# Loop edits in a nanobody against a Tessaracoccus WYL domain protein

## Starting design

The target was a WYL domain-containing protein from Tessaracoccus, and the sequence used may represent a single domain. The binder was a 123-residue nanobody (VHH).

Target sequence: MDREIYEVQERIFALLMIRLDRLIQRRIPVRNVSPGPVQRTARLQFADGATLLVRSQRSGSSAAVMHAILEGRSVLLEAWQWQDDGLVLTLAVPIRRRMMRHCLILLGADQPD

Starting nanobody: QVQLVESGGGLVQAGGSLRLSCAASESLSNIELMGWFRQAPGPEREFVATIIWSSGNTYYRNSVKGRFTISRDNAKNTVYLQMNNMKPEDTAVYYCAAVLRLRSPSDIYRWYWGQGTQVTVSS

Modelled complex:
Amino acid sequence: MDREIYEVQERIFALLMIRLDRLIQRRIPVRNVSPGPVQRTARLQFADGATLLVRSQRSGSSAAVMHAILEGRSVLLEAWQWQDDGLVLTLAVPIRRRMMRHCLILLGADQPD
Amino acid sequence: QVQLVESGGGLVQAGGSLRLSCAASESLSNIELMGWFRQAPGPEREFVATIIWSSGNTYYRNSVKGRFTISRDNAKNTVYLQMNNMKPEDTAVYYCAAVLRLRSPSDIYRWYWGQGTQVTVSS
């Protein structure tokens, strides 16, 4: 009984950890950003096909990411941290001549491989 | 069959240090990651630290970052958790975990768990 619950949670965590590390290590850029199912959420689609559902802690994060993509610049996942209220991603977003770091809360991953 | 054996737990004063070890019973050729989880009195086992085998990258629960360090010894099939500046909140049973990829290209993973080792941090 408890084993089944842990196995499902473990599989989800393993897939997330492995995918997040791949995105960071291989510097796979965000290819697209689209609206999520609820307010302040978005889908980040990466060049390798990975899709992450995230919630931004501030408005304008999706617009900044899309603007960088349209200018042909790379938006990269830089880090992740496990915090009490969830898994937090740090996305490096080039804005003008600076690299800005946007913190996002990971809500899930769409269609795991 | 992989078996994980933890050691190094015990009682420590707040601010002190402990080093946990986790040895695998056989060579782990298909390992994707190894890590540490912990369970205090309560319903859930929580993530502490992991090392990704292919990259060597390490990741931590935010509350332990800067105090805990995960490392590995590939020759001995062993991972370590160095726990410094320990706090009463770190009191828990600590579990070693290993995740192996069972079949490629499908993403079928198998988790292996140790029996757990008690860590107690006193005032």

All structures and binding outcomes described here were computed rather than measured. The starting design could not be placed reliably on the target, so it had no defined contacts. Each variant carried edits in the nanobody's binding loops (CDR1, CDR2 and CDR3) and was compared with the parent, the best design up to that point. Residues are numbered sequentially along each chain, without an antibody numbering scheme.

## Side chains across the binding loops

According to the prediction, the Glu32Ile/Ser55Asn variant bound the target worse than the parent. It replaced a CDR1 acid with a branched hydrocarbon and a CDR2 hydroxyl with a larger amide. Neither design had a dependable placement, so contacts could not explain the decline.

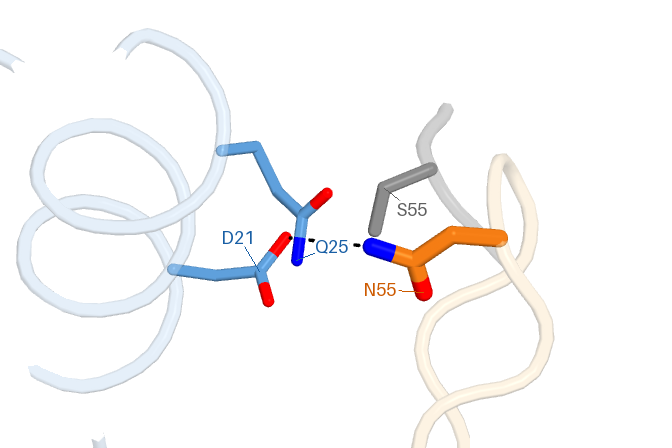
Ser55Asn near target Asp21 and Gln25, with the old side chain gray, the new one orange and target residues blue, as in all close-ups. Throughout, dashed lines are the polar contacts of just the one model drawn; the discussion ignores those that don't recur across predictions.

In the presence of Glu32Leu/Ile108Leu, computed binding appeared diminished. The CDR1 charge was again removed, while the CDR3 edit only moved a branch point within a hydrophobic side chain. The binding mode remained unresolved.

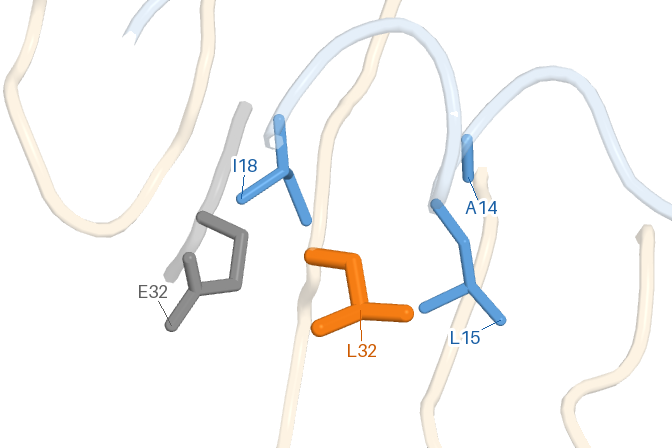
Glu32Leu with target Ala14, Leu15 and Ile18.

Introducing Tyr59Glu/Trp111Phe was predicted to lower binding. An aromatic ring in CDR2 became a carboxylate, and a CDR3 indole became a smaller ring unable to donate a hydrogen bond. Both edits reduced aromatic surface, but the uncertain model could not tie this to a lost contact.

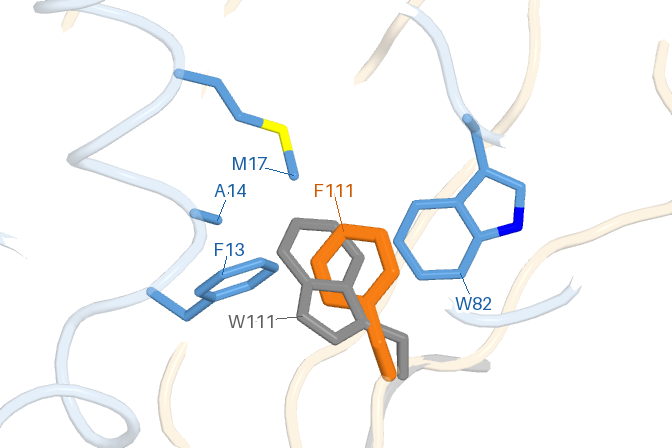
Trp111Phe with target Phe13, Ala14, Met17 and Trp82, the old binder laid onto the new pose.

The Asn57His/Tyr59Ile variant was modelled as a weaker binder than the parent. Within CDR2, an amide became an imidazole, and an aliphatic group replaced the tyrosine ring and its hydroxyl. No trustworthy interface emerged.

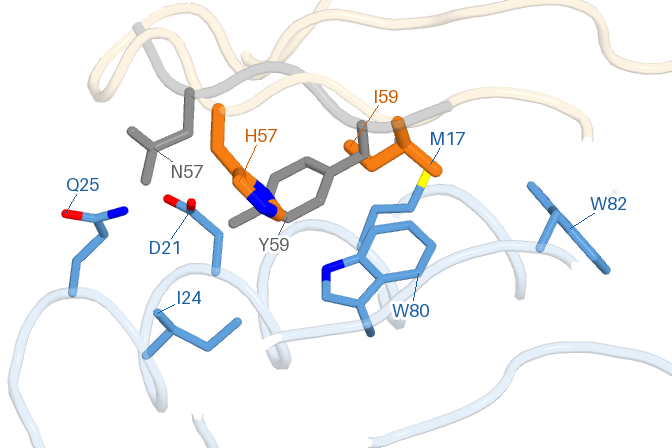
Asn57His/Tyr59Ile with target Met17, Asp21, Ile24, Gln25, Trp80 and Trp82.

With Leu33Asp/Tyr59Val present, predicted binding appeared reduced. This pair put a charge at a hydrophobic CDR1 position and shortened the CDR2 side chain. Aspartate is costly to bury, although the placement was too uncertain to show whether that mattered.

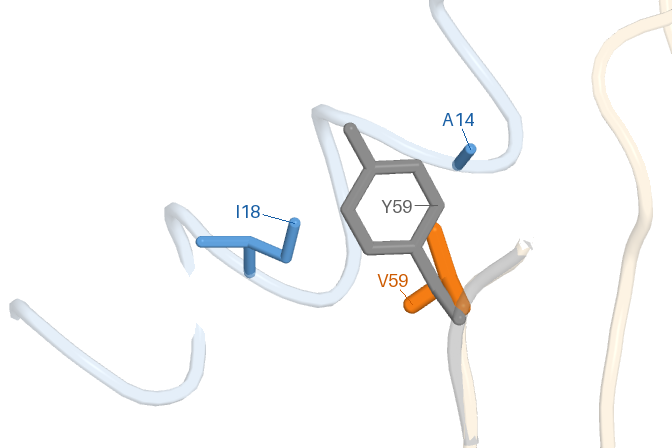
Tyr59Val with target Ala14 and Ile18, the old binder laid onto the new pose.

Introducing Leu33Tyr/Asp107Lys was expected to weaken binding. CDR1 gained a bulky ring, and a CDR3 charge switched from negative to positive. The nanobody still had no settled orientation, leaving the effects of size and charge unresolved.

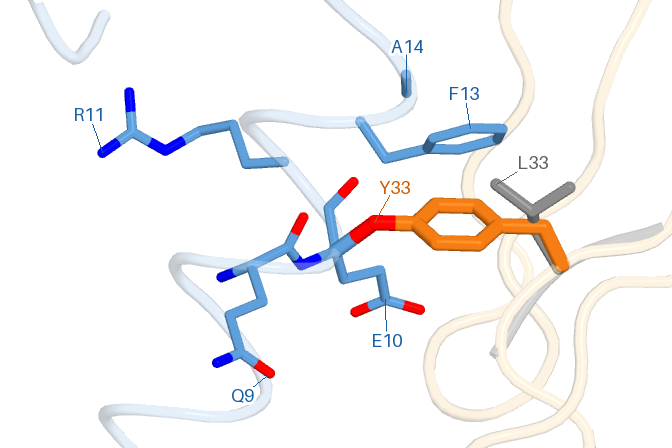
Leu33Tyr with target Gln9, Glu10, Arg11, Phe13 and Ala14, the old binder laid onto the new pose.

By prediction, the Ser55Val/Tyr109Asp variant bound less well than the parent. CDR2 lost a hydroxyl that could form hydrogen bonds, and CDR3 exchanged a broad aromatic surface for a short acid. No reliable contacts were available to explain the result.

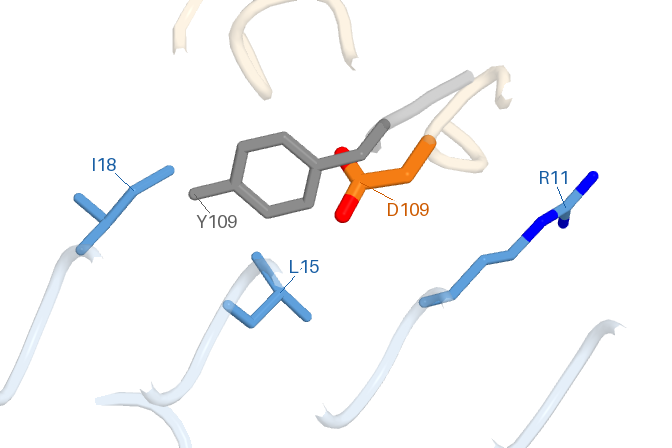
Tyr109Asp with target Arg11, Leu15 and Ile18.

In the presence of Ile52Leu/Leu102Pro, modelled binding appeared weaker. The CDR2 edit kept the size and hydrophobicity of the side chain, whereas proline restricted the backbone of CDR3. The position of the nanobody on the target stayed ambiguous.

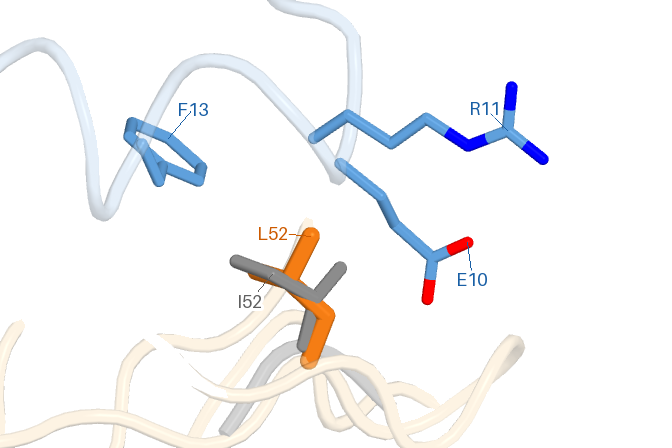
Ile52Leu with target Glu10, Arg11 and Phe13, the old binder laid onto the new pose.

Introducing Ser55Thr/Arg101Ile lowered predicted binding. Threonine kept the CDR2 hydroxyl and added a methyl group, while isoleucine removed a long, positively charged side chain from CDR3. Without a credible complex, neither change could be linked to a target residue.

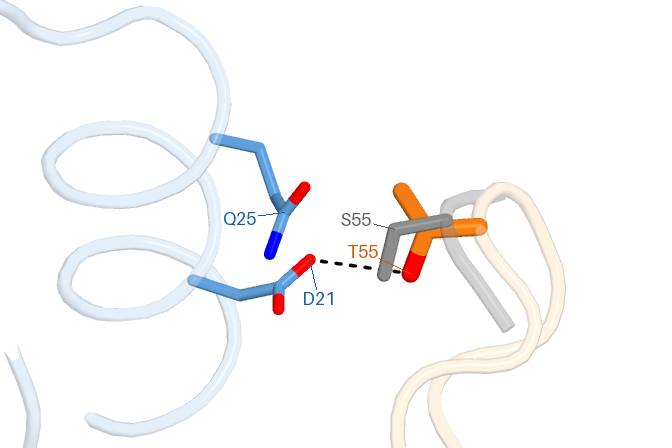
Ser55Thr with target Asp21 and Gln25.

## CDR2 and the flanking loops

The Leu33Asp/Tyr59Ile variant was predicted to bind worse than the parent. It differed from the earlier Leu33Asp variant only by an extra carbon at binder position 59. That added bulk neither offset the decline nor produced a defined interface.

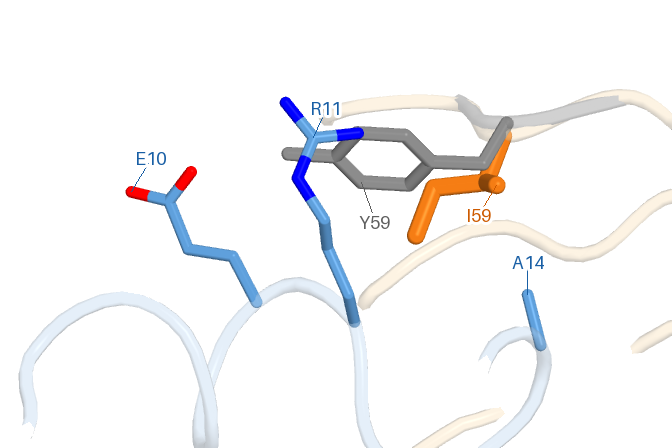
Tyr59Ile with target Glu10, Arg11 and Ala14, the old binder laid onto the new pose.

With Asn57Gly/Tyr59Gly in place, computed binding appeared diminished. Removing both CDR2 side chains took away polar and aromatic groups and probably loosened the backbone. The model again gave no dependable contacts.

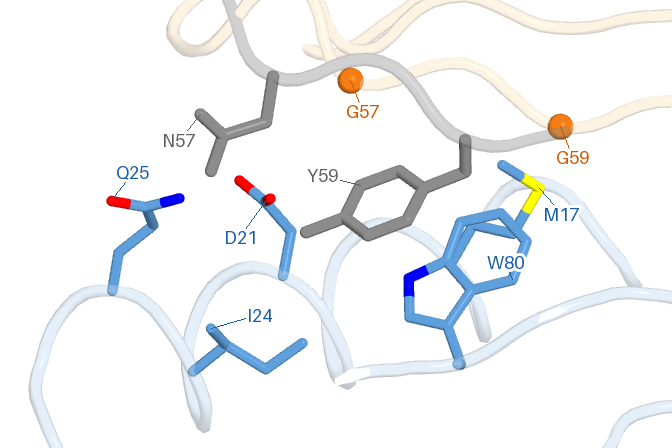
Asn57Gly/Tyr59Gly with target Met17, Asp21, Ile24, Gln25 and Trp80.

Introducing Thr50Ala/Asn57Gln was predicted to reduce binding. One CDR2 side chain shrank to a methyl group, and the other extended its amide by one carbon. The placement remained uncertain, and the starting design was still the parent.

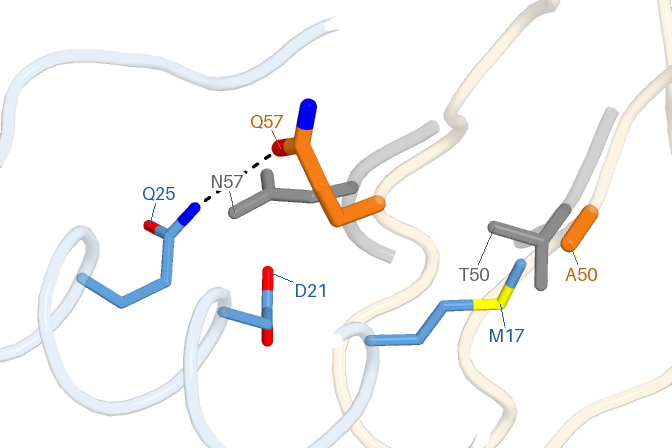
Thr50Ala/Asn57Gln with target Met17, Asp21 and Gln25.

According to the prediction, the Trp53Ile/Leu102Pro variant bound far better than the parent, and both edits were carried forward. The nanobody now adopted a defined position against a helical face of the target. However, neither Ile53 in CDR2 nor Pro102 in CDR3 touched the target consistently, so their contacts did not explain the gain.

The effect may have been indirect, with the smaller side chain relieving crowding or proline favoring a suitable loop shape. Leu102Pro had not been sufficient alongside Ile52Leu, and Trp53Ile was never tested alone, so neither edit could be credited separately.

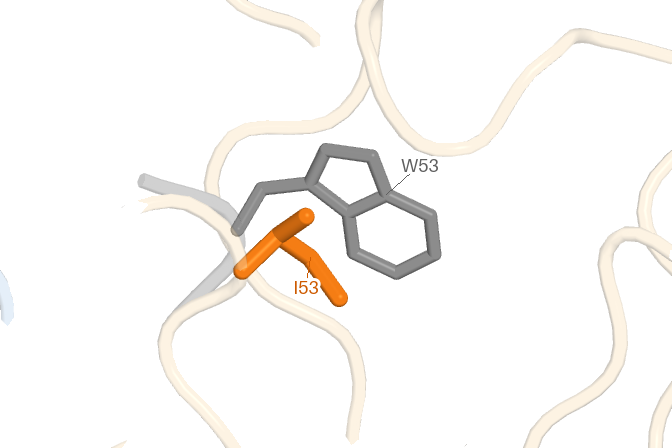
Trp53Ile, with no target residue close enough to be drawn.

## The target helix from Arg11 to Asp21

In the presence of Leu33Ala/Ile108Leu, predicted binding appeared greatly diminished. In the parent, binder Leu33 lay against target Met17 and Ile18, and binder Ile108 rested on target Arg11. The variant no longer docked convincingly and was dropped. Alanine was probably too short to cover the hydrophobic patch, although this pair alone could not exclude an effect at position 108.

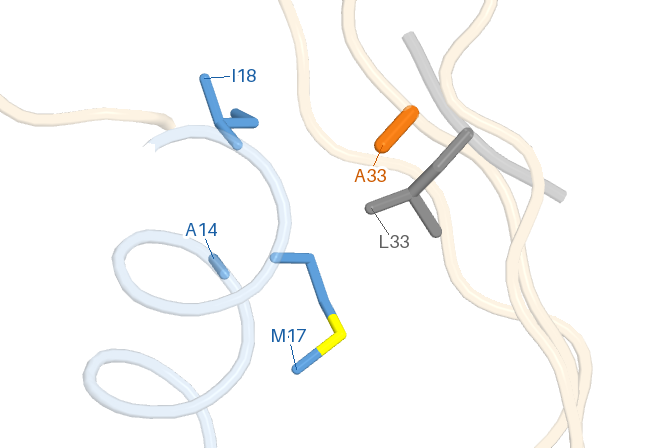
Leu33Ala with target Ala14, Met17 and Ile18.

Introducing Leu33Ile/Ile52Met was predicted to raise binding, and this variant became the parent. Binder Ile33 kept the contacts that leucine had made with target Met17 and Ile18 and also reached target Ala14. In CDR2, Ile52 had touched only target Asp21, whereas the longer, more flexible Met52 extended to target Met17 and Ile18 as well.

Elsewhere, binder Val99 lost its contact with target Ala14. Fuller coverage of the nonpolar face of the helix plausibly outweighed that loss, but the comparison did not separate the two edits.

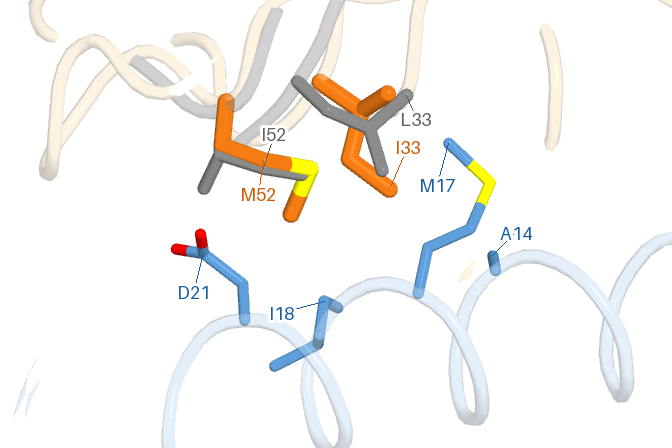
Leu33Ile/Ile52Met with target Ala14, Met17, Ile18 and Asp21.

The Tyr59Met/Ile108Ala variant was modelled as a far weaker binder than the parent and was discarded. Binder Tyr59 had formed a hydrogen bond with target Asp21 while lying against that residue and target Ile24 and Trp80. Methionine offered neither the hydroxyl nor the flat ring, and alanine removed most of the side chain that had met target Arg11. The defined binding mode disappeared, and either edit or both could have been responsible.

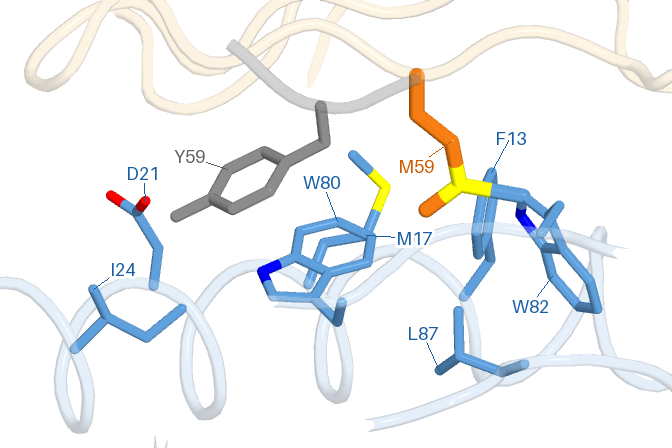
Tyr59Met with target Phe13, Met17, Asp21, Ile24, Trp80, Trp82 and Leu87.

With Met52Ile/Ile108Leu present, computed binding appeared essentially unaffected, and the parent was retained. Restoring Ile52 gave up the contacts with target Met17 and Ile18, leaving only target Asp21. Binder Leu108 met target Arg11 as isoleucine had. Unless the two edits offset each other, methionine's extra reach contributed little, and Ile33 was the likelier source of the earlier gain.

This variant also differed from the Leu33Ala/Ile108Leu design only at binder position 33. The wide predicted gap between them therefore reflected isoleucine versus alanine at that site.

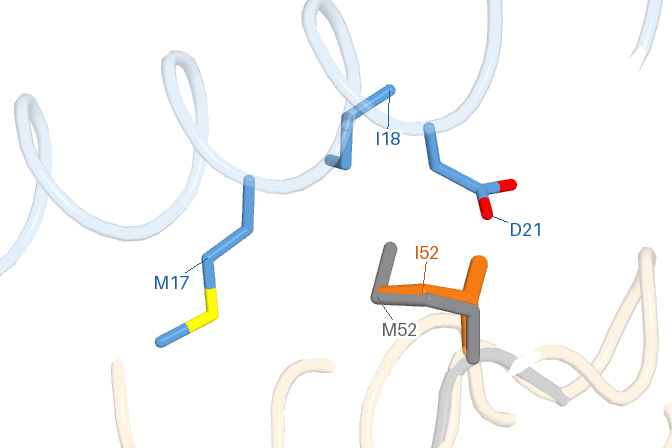
Met52Ile with target Met17, Ile18 and Asp21.

## The assembled interface

The best design carried Leu33Ile/Ile52Met/Trp53Ile/Leu102Pro. It was predicted to bind far better than the starting design, with a confidently modelled interface.

Final nanobody: QVQLVESGGGLVQAGGSLRLSCAASESLSNIEIMGWFRQAPGPEREFVATIMISSGNTYYRNSVKGRFTISRDNAKNTVYLQMNNMKPEDTAVYYCAAVLRPRSPSDIYRWYWGQGTQVTVSS

The loops covered the target's helical surface from Glu10 to Gln25. In CDR1, binder Glu32 and Ile33 both met target Ile18. In CDR2, binder Ser55, Asn57 and Tyr59 all formed hydrogen bonds with target Asp21, and Asn57 also bonded to target Gln25. In CDR3, binder Tyr109 lay against target Leu15 and Ile18, while binder Trp111 covered target Glu10, Ala14 and Met17 and hydrogen-bonded to the Glu10 backbone.

The framework extended the interface. Binder Phe37 and Phe47 contacted target Phe13, with Phe47 also reaching target Trp80 and Trp82. Binder Tyr60 and Asn62 made backbone hydrogen bonds with target Trp82, and binder Glu44 formed a hydrogen bond with target Tyr6.

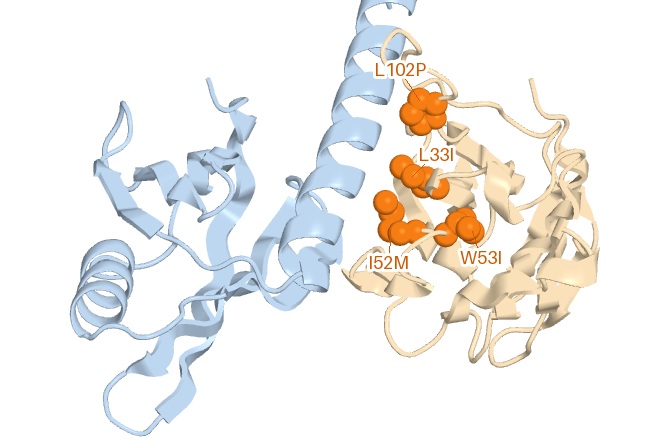
The whole final complex, with the target pale blue, the binder pale orange and the side chains that differ from the start as orange spheres.

## What the target wants from a binder

The predictions favored hydrophobic cover over target Ala14, Met17 and Ile18. The clearest requirement was a medium-sized aliphatic side chain at binder position 33, where the best design had isoleucine and alanine fared much worse. Position 52 appeared to accept methionine or isoleucine, and position 108 isoleucine or leucine against target Arg11. Ile53 and Pro102 were favored as a pair, despite making no consistent contact.

The modelled interface also favored hydrogen-bond donors at binder positions 55, 57 and 59 around target Asp21, and aromatic side chains at 37, 47, 59, 109 and 111 against the nonpolar surfaces. Support for these positions was less direct, since framework residues were never varied and most loop edits were made in pairs before the nanobody had a defined placement.

The predictions argued most strongly against truncating position 33, and against replacing Tyr59 while also shortening position 108. More tentatively, they disfavored aspartate or tyrosine at 33 and the loss of aromatic bulk at 109 or 111.